The surface covered by this nanobody consisted of a helix and the loop leading into it, near the N-terminus of an NTP pyrophosphohydrolase MazG-like domain-containing protein from the Terrabacteria group. All structures and binding outcomes described here were computed, not measured.

The target sequence was: MGKADELAFPNAMRTIQDFQAFHRWLDEKNSFNTDIFLNMTLLSGEVGEVAQVLKKVHWLTESERTSGEPAIPIEEALAQNRENLGQELADCLAYIFKLANYTGVDLQEAYLQKMETNMHRTWKVSKQEDEPAK

The starting nanobody, numbered sequentially rather than by an antibody scheme, was: QVQLQESGGGLVQAGGSLRLSCAASGNKYDLFLMGWYRQAPGKEREFVAAIVEGGSTNYADSVKGRFTISRDNAKNTVYLQMNSLKPEDTAVYYCASGLGEYWGQGTQVTVSS

Folding the sequences together gives this model.
Amino acid sequence: MGKADELAFPNAMRTIQDFQAFHRWLDEKNSFNTDIFLNMTLLSGEVGEVAQVLKKVHWLTESERTSGEPAIPIEEALAQNRENLGQELADCLAYIFKLANYTGVDLQEAYLQKMETNMHRTWKVSKQEDEPAK
Amino acid sequence: QVQLQESGGGLVQAGGSLRLSCAASGNKYDLFLMGWYRQAPGKEREFVAAIVEGGSTNYADSVKGRFTISRDNAKNTVYLQMNSLKPEDTAVYYCASGLGEYWGQGTQVTVSS
Repeated sequence: MGKADELAFPNAMRTIQDFQAFHRWLDEKNSFNTDIFLNMTLLSGEVGEVAQVLKKVHWLTESERTSGEPAIPIEEALAQNRENLGQELADCLAYIFKLANYTGVDLQEAYLQKMETNMHRTWKVSKQEDEPAK
Repeated sequence: QVQLQESGGGLVQAGGSLRLSCAASGNKYDLFLMGWYRQAPGKEREFVAAIVEGGSTNYADSVKGRFTISRDNAKNTVYLQMNSLKPEDTAVYYCASGLGEYWGQGTQVTVSS
């Protein structure tokens, strides 16, 4: 009945809308700098950290490594780095939620509308003006 | 600061129903996550249910299917509808907000066999 039950409060959050609300609360508690250009720069830094983890994964899978150690399968390389990758991806998400808050975007609505569009997208090679979204 | 006031507790027979209310005041951001805990005599306080301002909920396994948490954001009030009550549900029920930073004084619920 101890700390595990108290941690159930955080587990009530399920949706993008809930996470945006959490970040509004956190910003109020901490009076964080809400400058959108600064926060975009900080997000870019976190994307760079994701890239560094994936670069390490790639290096582990090369057939001939500088250290002389044998290459490992990509699945194993990812497993060795999954915790770090998860942490860096979570940092990216945090800044995306914060930026959505600071710019007045309902990110849940925006994401669902965009994904509905993508689900109905048709690739058409013969039409230059209708190139598919990447 | 946040202030929380519970109401609706009382004595009820096993199998019966009871609805708890928690009226809240204070900084609206501190109320984004609200919930209920309970403490039976001689036991540690345990989680019952929580609700986020957007409506997402979470329940302790012991109350799933019997208890329903809801909220009225315009009134800053959270409700706990308790159905199919058992003697094991007897406890002082506490309203909480934030990540457990703010607590009410509690309301007694007694379920007789």

The target's loop presented Phe9, Ala12 and Arg14, while its helix carried Asp18, Ala21, Phe22 and Trp25, with charged Arg24, Glu28 and Lys29 toward the far end. Each mutant was made from the best nanobody so far, called the template.

The first mutant combined Gly54 to Tyr in CDR2 with Leu99 to Val in CDR3. Gly54 had grazed target Asp18, and Leu99 had rested against target Trp25. Relative to the template, the pair made the predicted interaction weaker, and it was dropped. No reliable pose emerged. Valine may have been too short to reach the tryptophan, or tyrosine may have strained a turn suited to glycine.

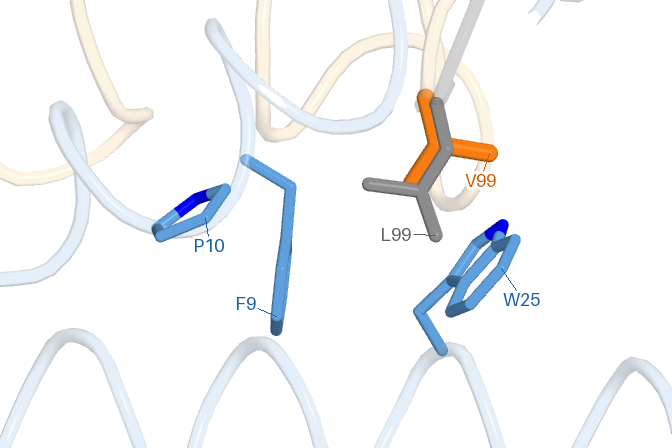
Leu99 to Val near target Phe9, Pro10 and Trp25, with the old side chain gray, the new one orange and target residues blue, as in all close-ups. Each close-up shows one of several predicted models, with close polar atoms joined by dashes; the discussion ignores those that don't recur across predictions.

Next came Tyr29 to Thr in CDR1, where the ring had lain against target Arg24 and Glu28. After this replacement, the nanobody showed a predicted gain in affinity and became the template. Threonine kept those partners and added target Trp25. The smaller side chain probably let CDR1 settle closer to the helix, even though binder Asp30 now sat near the like charge of target Glu28.

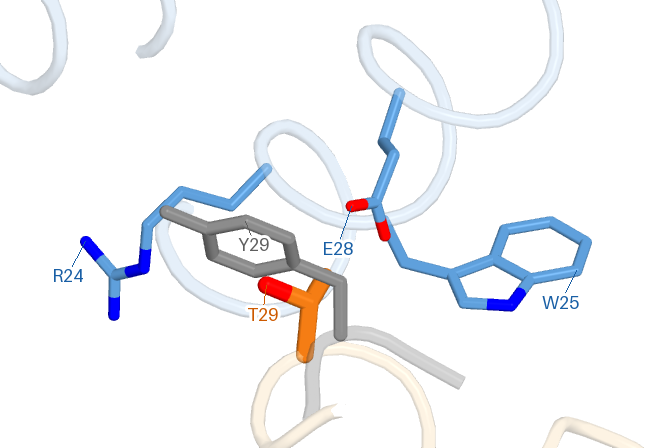
Tyr29 to Thr beside target Arg24, Trp25 and Glu28.

Consider Val52 to Thr and Thr57 to Tyr in CDR2, together with Ala96 to Ile in CDR3. Val52 had touched target Ala12, Met13 and Asp18, Thr57 had skimmed target Ala12 and Arg14, and Ala96 had no lasting partner. The combination improved modelled binding and was carried forward. Threonine, shaped much like valine, preserved the packing and added a hydrogen bond to target Asp18. Ile96 reached target Phe9, which binder Leu99 let go, while Tyr57 stayed peripheral. Either the hydrogen bond or the new hydrophobic contact could explain the gain.

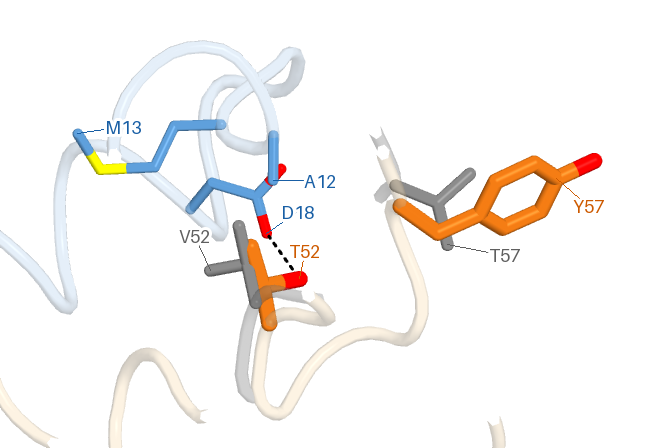
Val52 to Thr and Thr57 to Tyr, with target Ala12, Met13 and Asp18.

Another mutant carried Phe32 to Leu, Thr52 to His and Ser56 to Leu. In CDR1, Phe32 had covered target Ala21, Phe22 and Trp25. In CDR2, Thr52 and Ser56 had both hydrogen-bonded to target Asp18, with Ser56 also touching target Arg14. The predicted interaction was far weaker than the template's, and the mutant was discarded. It could not be placed with confidence, so the cause was uncertain, but it had lost an aromatic ring and both hydroxyls at once.

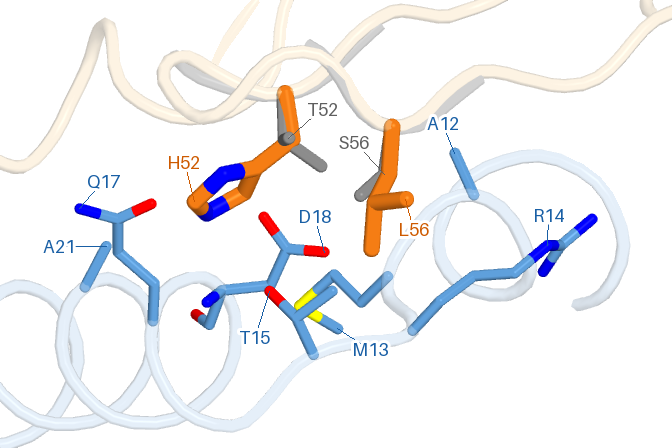
Ser56 to Leu and Thr52 to His, laid onto the template's pose near target Ala12, Arg14 and Asp18.

Phe32 to Val was then paired with Tyr102 to Asp, changing the ring on the helix and a CDR3 residue that had hydrogen-bonded to target Lys29. A large loss in predicted affinity followed, and the template stood. Val32 reached only target Ala21, and Asp102 found no stable partner despite having a charge complementary to lysine. A new hydrogen bond from binder Thr29 to target Glu28 apparently could not offset these losses.

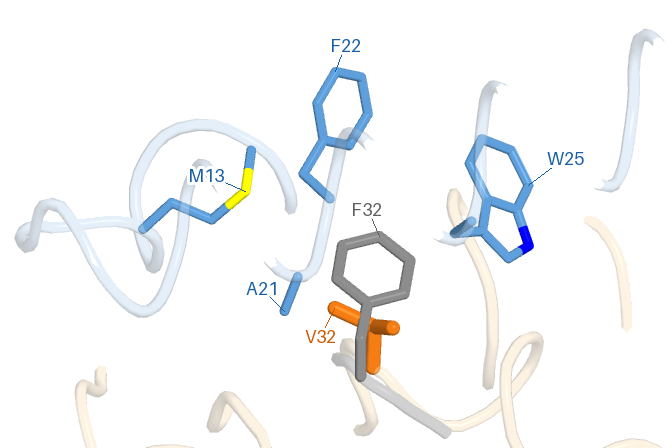
Phe32 to Val facing target Met13, Ala21, Phe22 and Trp25.

Phe32 to Ile with Thr52 to Leu put aliphatic side chains in place of the ring beside target Trp25 and a hydroxyl bonded to target Asp18. This pairing greatly worsened computed binding and was set aside. No dependable arrangement was found. Isoleucine lacks a flat aromatic face and leucine cannot hydrogen-bond to a carboxylate, so either could have contributed.

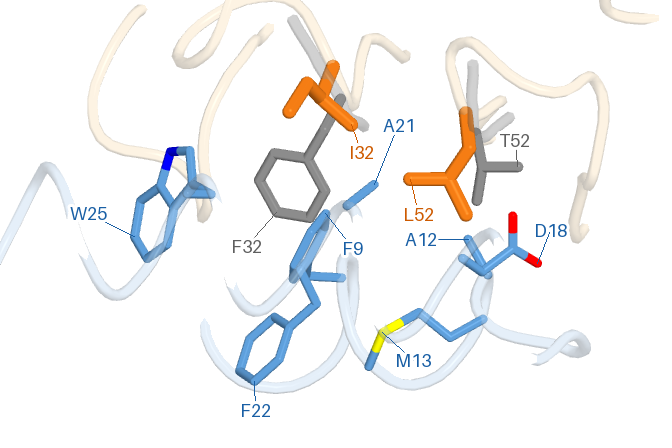
Thr52 to Leu and Phe32 to Ile, with target Met13, Asp18, Phe22 and Trp25.

The following mutant joined Leu33 to Ile in CDR1 with Asn58 to Asp in CDR2. Leu33 had leaned on target Phe9, while Asn58 had touched target Ala12 and hydrogen-bonded to the backbone of target Ala8. Together they strengthened the predicted interaction, giving a new template. Ile33 stayed on Phe9. Asp58 gave up the backbone bond but lay against target Asn11 and Ala12 and formed a salt bridge with target Arg14. That charge pairing was a plausible reason, although a better fit of isoleucine could not be excluded.

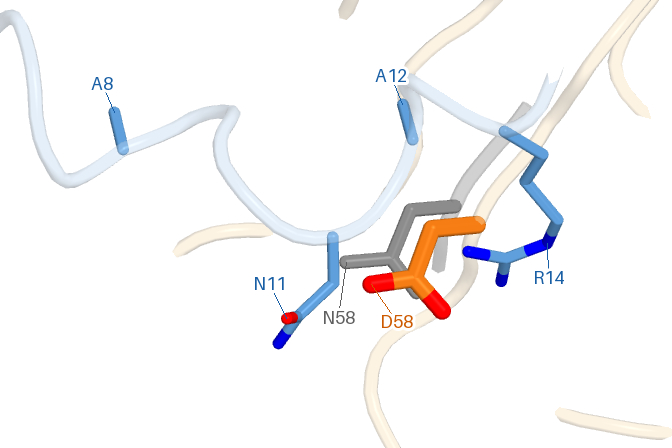
Asn58 to Asp among target Ala8, Asn11, Ala12 and Arg14.

Thr52 to Ile and Ser56 to Asn altered both CDR2 residues that had hydrogen-bonded to target Asp18. Afterward, expected affinity fell sharply, and neither was kept. The model gave no trustworthy pose. Asparagine can donate hydrogen bonds, but its greater length may not have suited the spacing, and isoleucine offered the carboxylate no polar group.

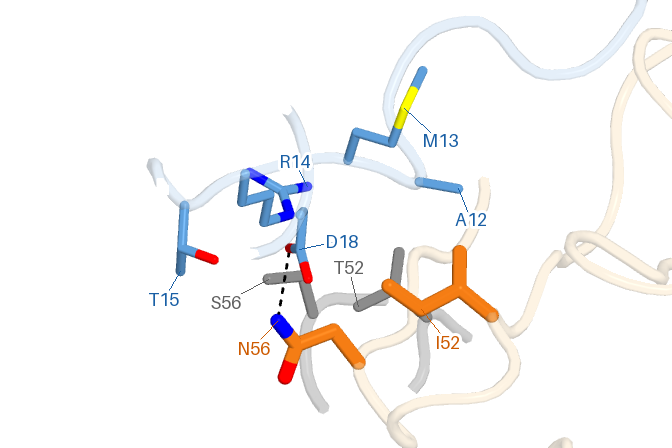
Thr52 to Ile and Ser56 to Asn around target Met13, Arg14 and Asp18.

Take Leu99 to Met on its own, at a position that by now touched target Phe22 and Trp25. It left predicted binding about the same, so the template was unchanged. Methionine retained both aromatic partners and reached target Pro10, and binder Glu101 gained a hydrogen bond to target Trp25. The added contacts brought no clear benefit, suggesting that either hydrophobic side chain served in this setting.

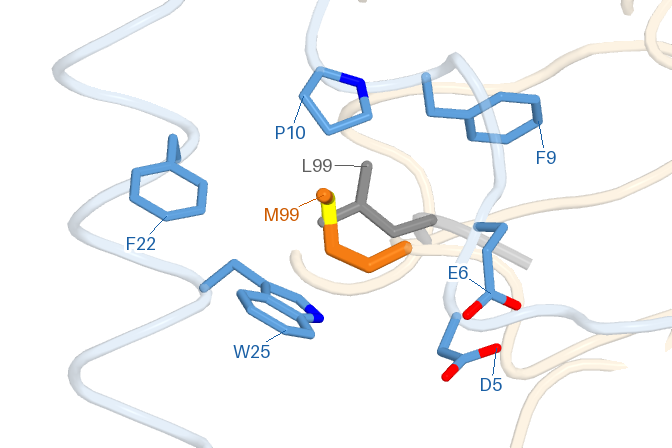
Leu99 to Met near target Phe9, Pro10, Phe22 and Trp25.

A further mutant returned Ile33 to Leu, beside target Phe9, and added Thr52 to Ile and Ser56 to Val, the positions bonded to target Asp18. Relative to the template, the modelled interaction was much weaker, and the mutant was abandoned. Its placement was unresolved. Since leucine had been tolerated at position 33 earlier, the likelier cause was surrounding a charged aspartate with nonpolar side chains.

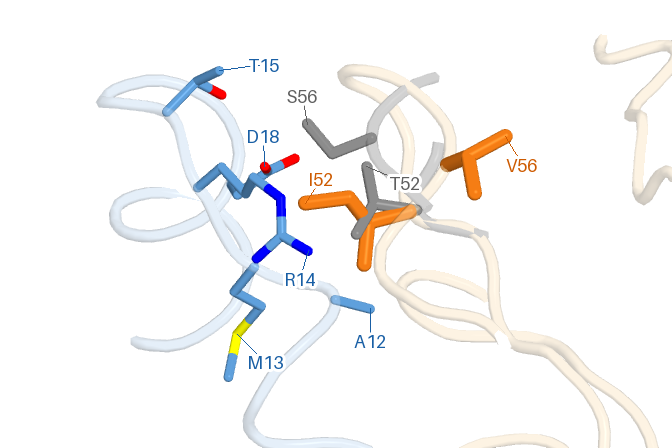
Thr52 to Ile and Ser56 to Val, laid onto the template's pose beside target Met13, Arg14 and Asp18.

Thr29 to Arg and Phe32 to Leu both fell in CDR1. Thr29 had contacted target Arg24, Trp25 and Glu28, and Phe32 had shared Trp25 with it. The nanobody showed a large predicted loss in affinity and went no further. Arg29 formed a salt bridge with target Glu28 and Leu32 held target Ala21 and Phe22, but neither touched Trp25. Binder Glu53 also lost its salt bridge to target Arg24. An exposed charge pair was probably a poor trade for packing on the tryptophan.

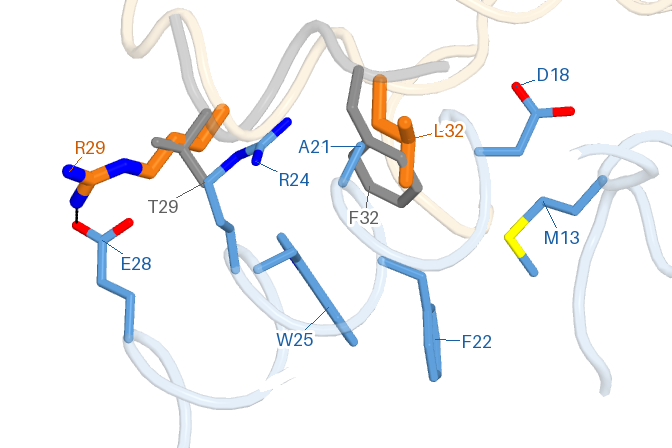
Phe32 to Leu and Thr29 to Arg, with target Ala21, Phe22, Arg24, Trp25 and Glu28.

Then came Phe32 to Tyr, adding a hydroxyl to the ring on the helix, with Gly100 to Leu, where CDR3 had only brushed target Phe9. These greatly worsened predicted binding and were not retained. Tyr32 hydrogen-bonded to the side chain and backbone of target Asp18 and kept target Ala21, but left target Phe22 and Trp25. Leu100 met target Glu6 and Phe9. The hydroxyl may have drawn the ring away from its aromatic neighbors, though losing glycine could also have distorted CDR3.

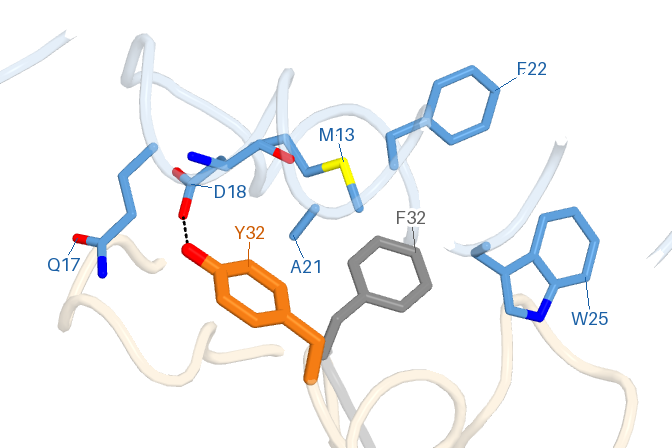
Phe32 to Tyr among target Asp18, Ala21, Phe22 and Trp25.

Asp30 to Gln, Ala50 to Ile and Gly54 to Leu were tested together. Asp30 had formed a hydrogen bond with target Trp25 and a salt bridge with target Lys29, while lying near target Glu28. Ala50 had abutted target Phe9, and Gly54 had skirted target Gln17 and Asp18. The computed interaction was far weaker, leaving the template in place. No convincing complex was obtained. Removing the charge would have relieved repulsion but sacrificed the salt bridge, and the larger CDR2 side chains may have lacked room.

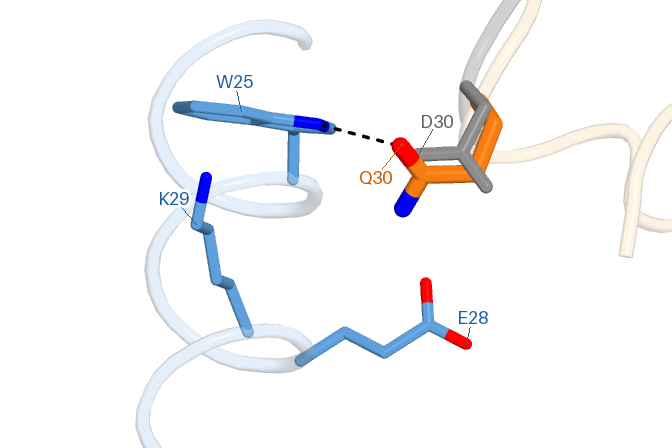
Asp30 to Gln beside target Trp25, Glu28 and Lys29.

Leu99 to Met was revisited alongside Glu101 to Thr. In these CDR3 positions, leucine had touched target Phe22 and Trp25, and glutamate had formed a salt bridge with target Lys29. After both replacements, predicted affinity rose, and the mutant became the template. Met99 now contacted target Leu7, Phe9, Phe22 and Trp25 and made a backbone-to-backbone hydrogen bond with target Ala8. Thr101 hardly met the target, and binder Glu53 lost its bridge to target Arg24. Because methionine alone had been neutral, replacing the glutamate may have freed CDR3 to nestle between loop and helix.

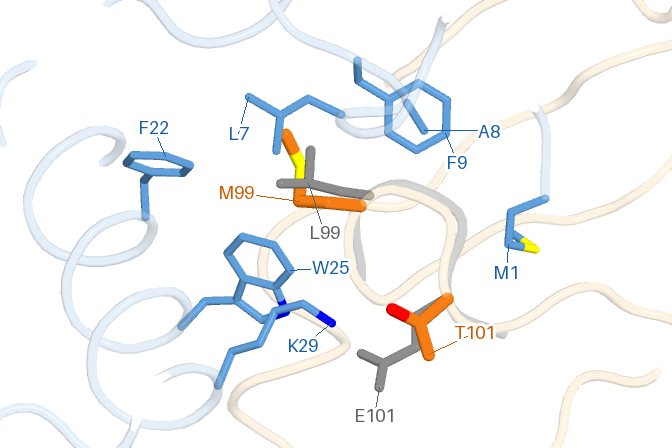
Leu99 to Met and Glu101 to Thr, with target Leu7, Ala8, Phe9, Phe22, Trp25 and Lys29.

Consider Ala50 to Leu, Thr52 to Ser and Ser56 to Arg, all in CDR2. Ala50 had adjoined target Phe9, the other two had bonded to target Asp18, and Ser56 had also touched target Arg14. The set severely worsened modelled binding and was rejected. No pose could be assigned reliably. Serine preserved a hydroxyl at position 52, so crowding by Leu50, or the bulk and charge of Arg56 beside the target's arginine, seemed likelier causes.

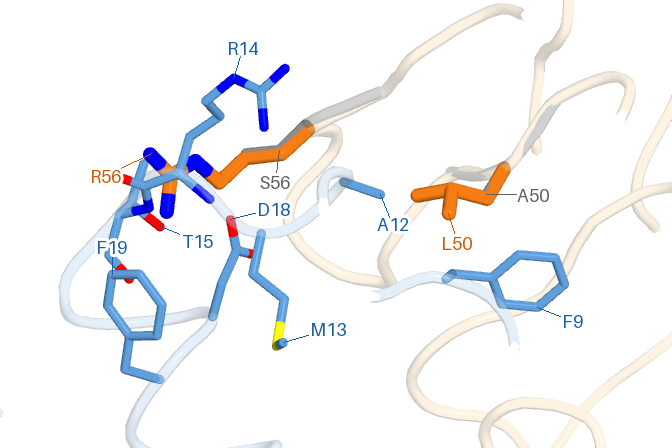
Ser56 to Arg and Ala50 to Leu, laid onto the template's pose near target Phe9, Arg14 and Asp18.

Ile33 to Leu, Met99 to Phe and Thr101 to Glu made up another mutant. Ile33 had rested on target Phe9, Met99 had spanned loop and helix, and Thr101 had lightly touched target Met1 and Lys29. Relative to the template, the predicted interaction was weaker, and the mutant was not adopted. Glu101 regained its salt bridge, but Leu33 slipped off Phe9. Phe99 contacted target Phe9, Met13, Phe22 and Trp25 without the backbone hydrogen bond, while binder Phe32 lost target Phe22 and Trp25. The new ring may have displaced the existing one.

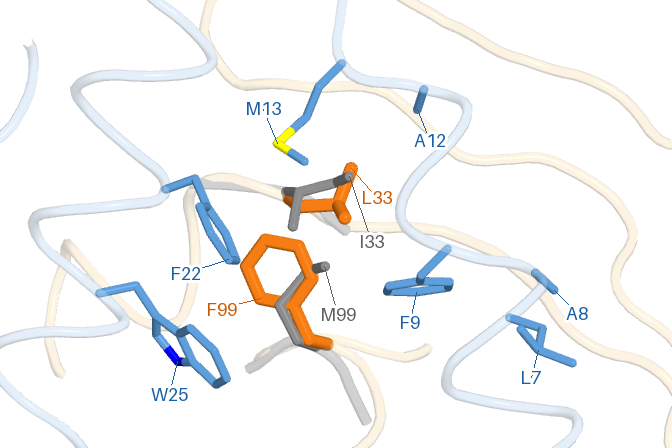
Met99 to Phe and Ile33 to Leu, with target Ala8, Phe9, Met13, Phe22 and Trp25.

The best design was therefore the template holding Thr29, Ile33, Thr52, Tyr57, Asp58, Ile96, Met99 and Thr101. It was predicted to bind far better than the starting nanobody, with moderate confidence in the interface.

Its sequence was: QVQLQESGGGLVQAGGSLRLSCAASGNKTDLFIMGWYRQAPGKEREFVAAITEGGSYDYADSVKGRFTISRDNAKNTVYLQMNSLKPEDTAVYYCISGMGTYWGQGTQVTVSS

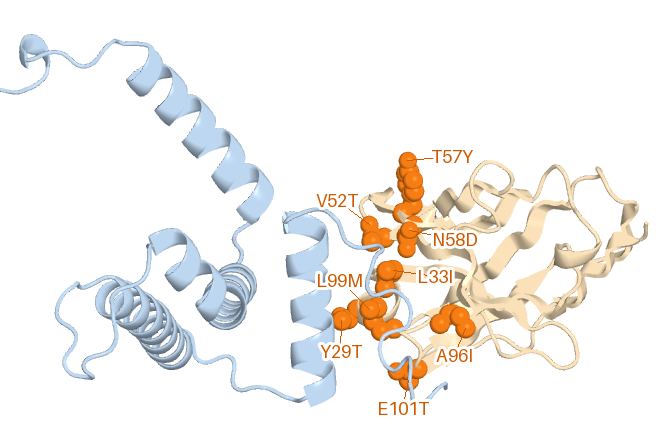
The final complex, with the target pale blue, the nanobody pale orange and side chains that differ from the start as orange spheres.

Overall, the predictions favored close packing on the target's aromatic residues. Target Phe9 was enclosed by binder Ile33, Ala50, Ile96 and framework Tyr37 and Phe47. Target Phe22 and Trp25 suited phenylalanine at binder position 32 and flexible methionine at 99, paired with threonine at 101. Compact Thr29 and hydrogen-bonding Asp30 completed the cover of Trp25. Target Asp18 was best served by the small hydroxyl side chains of binder Thr52 and Ser56. Binder Asp58 suited the loop at target Asn11 and Ala12, although its salt bridge was absent from the final model.

The predictions disfavored mutants that replaced binder Phe32, put nonpolar or bulky side chains at 52 and 56, or enlarged Ala50 or Gly54, although these changes were always tested alongside others. They also argued against gaining a salt bridge at the edge of the site at the expense of packing on target Phe9, Phe22 and Trp25.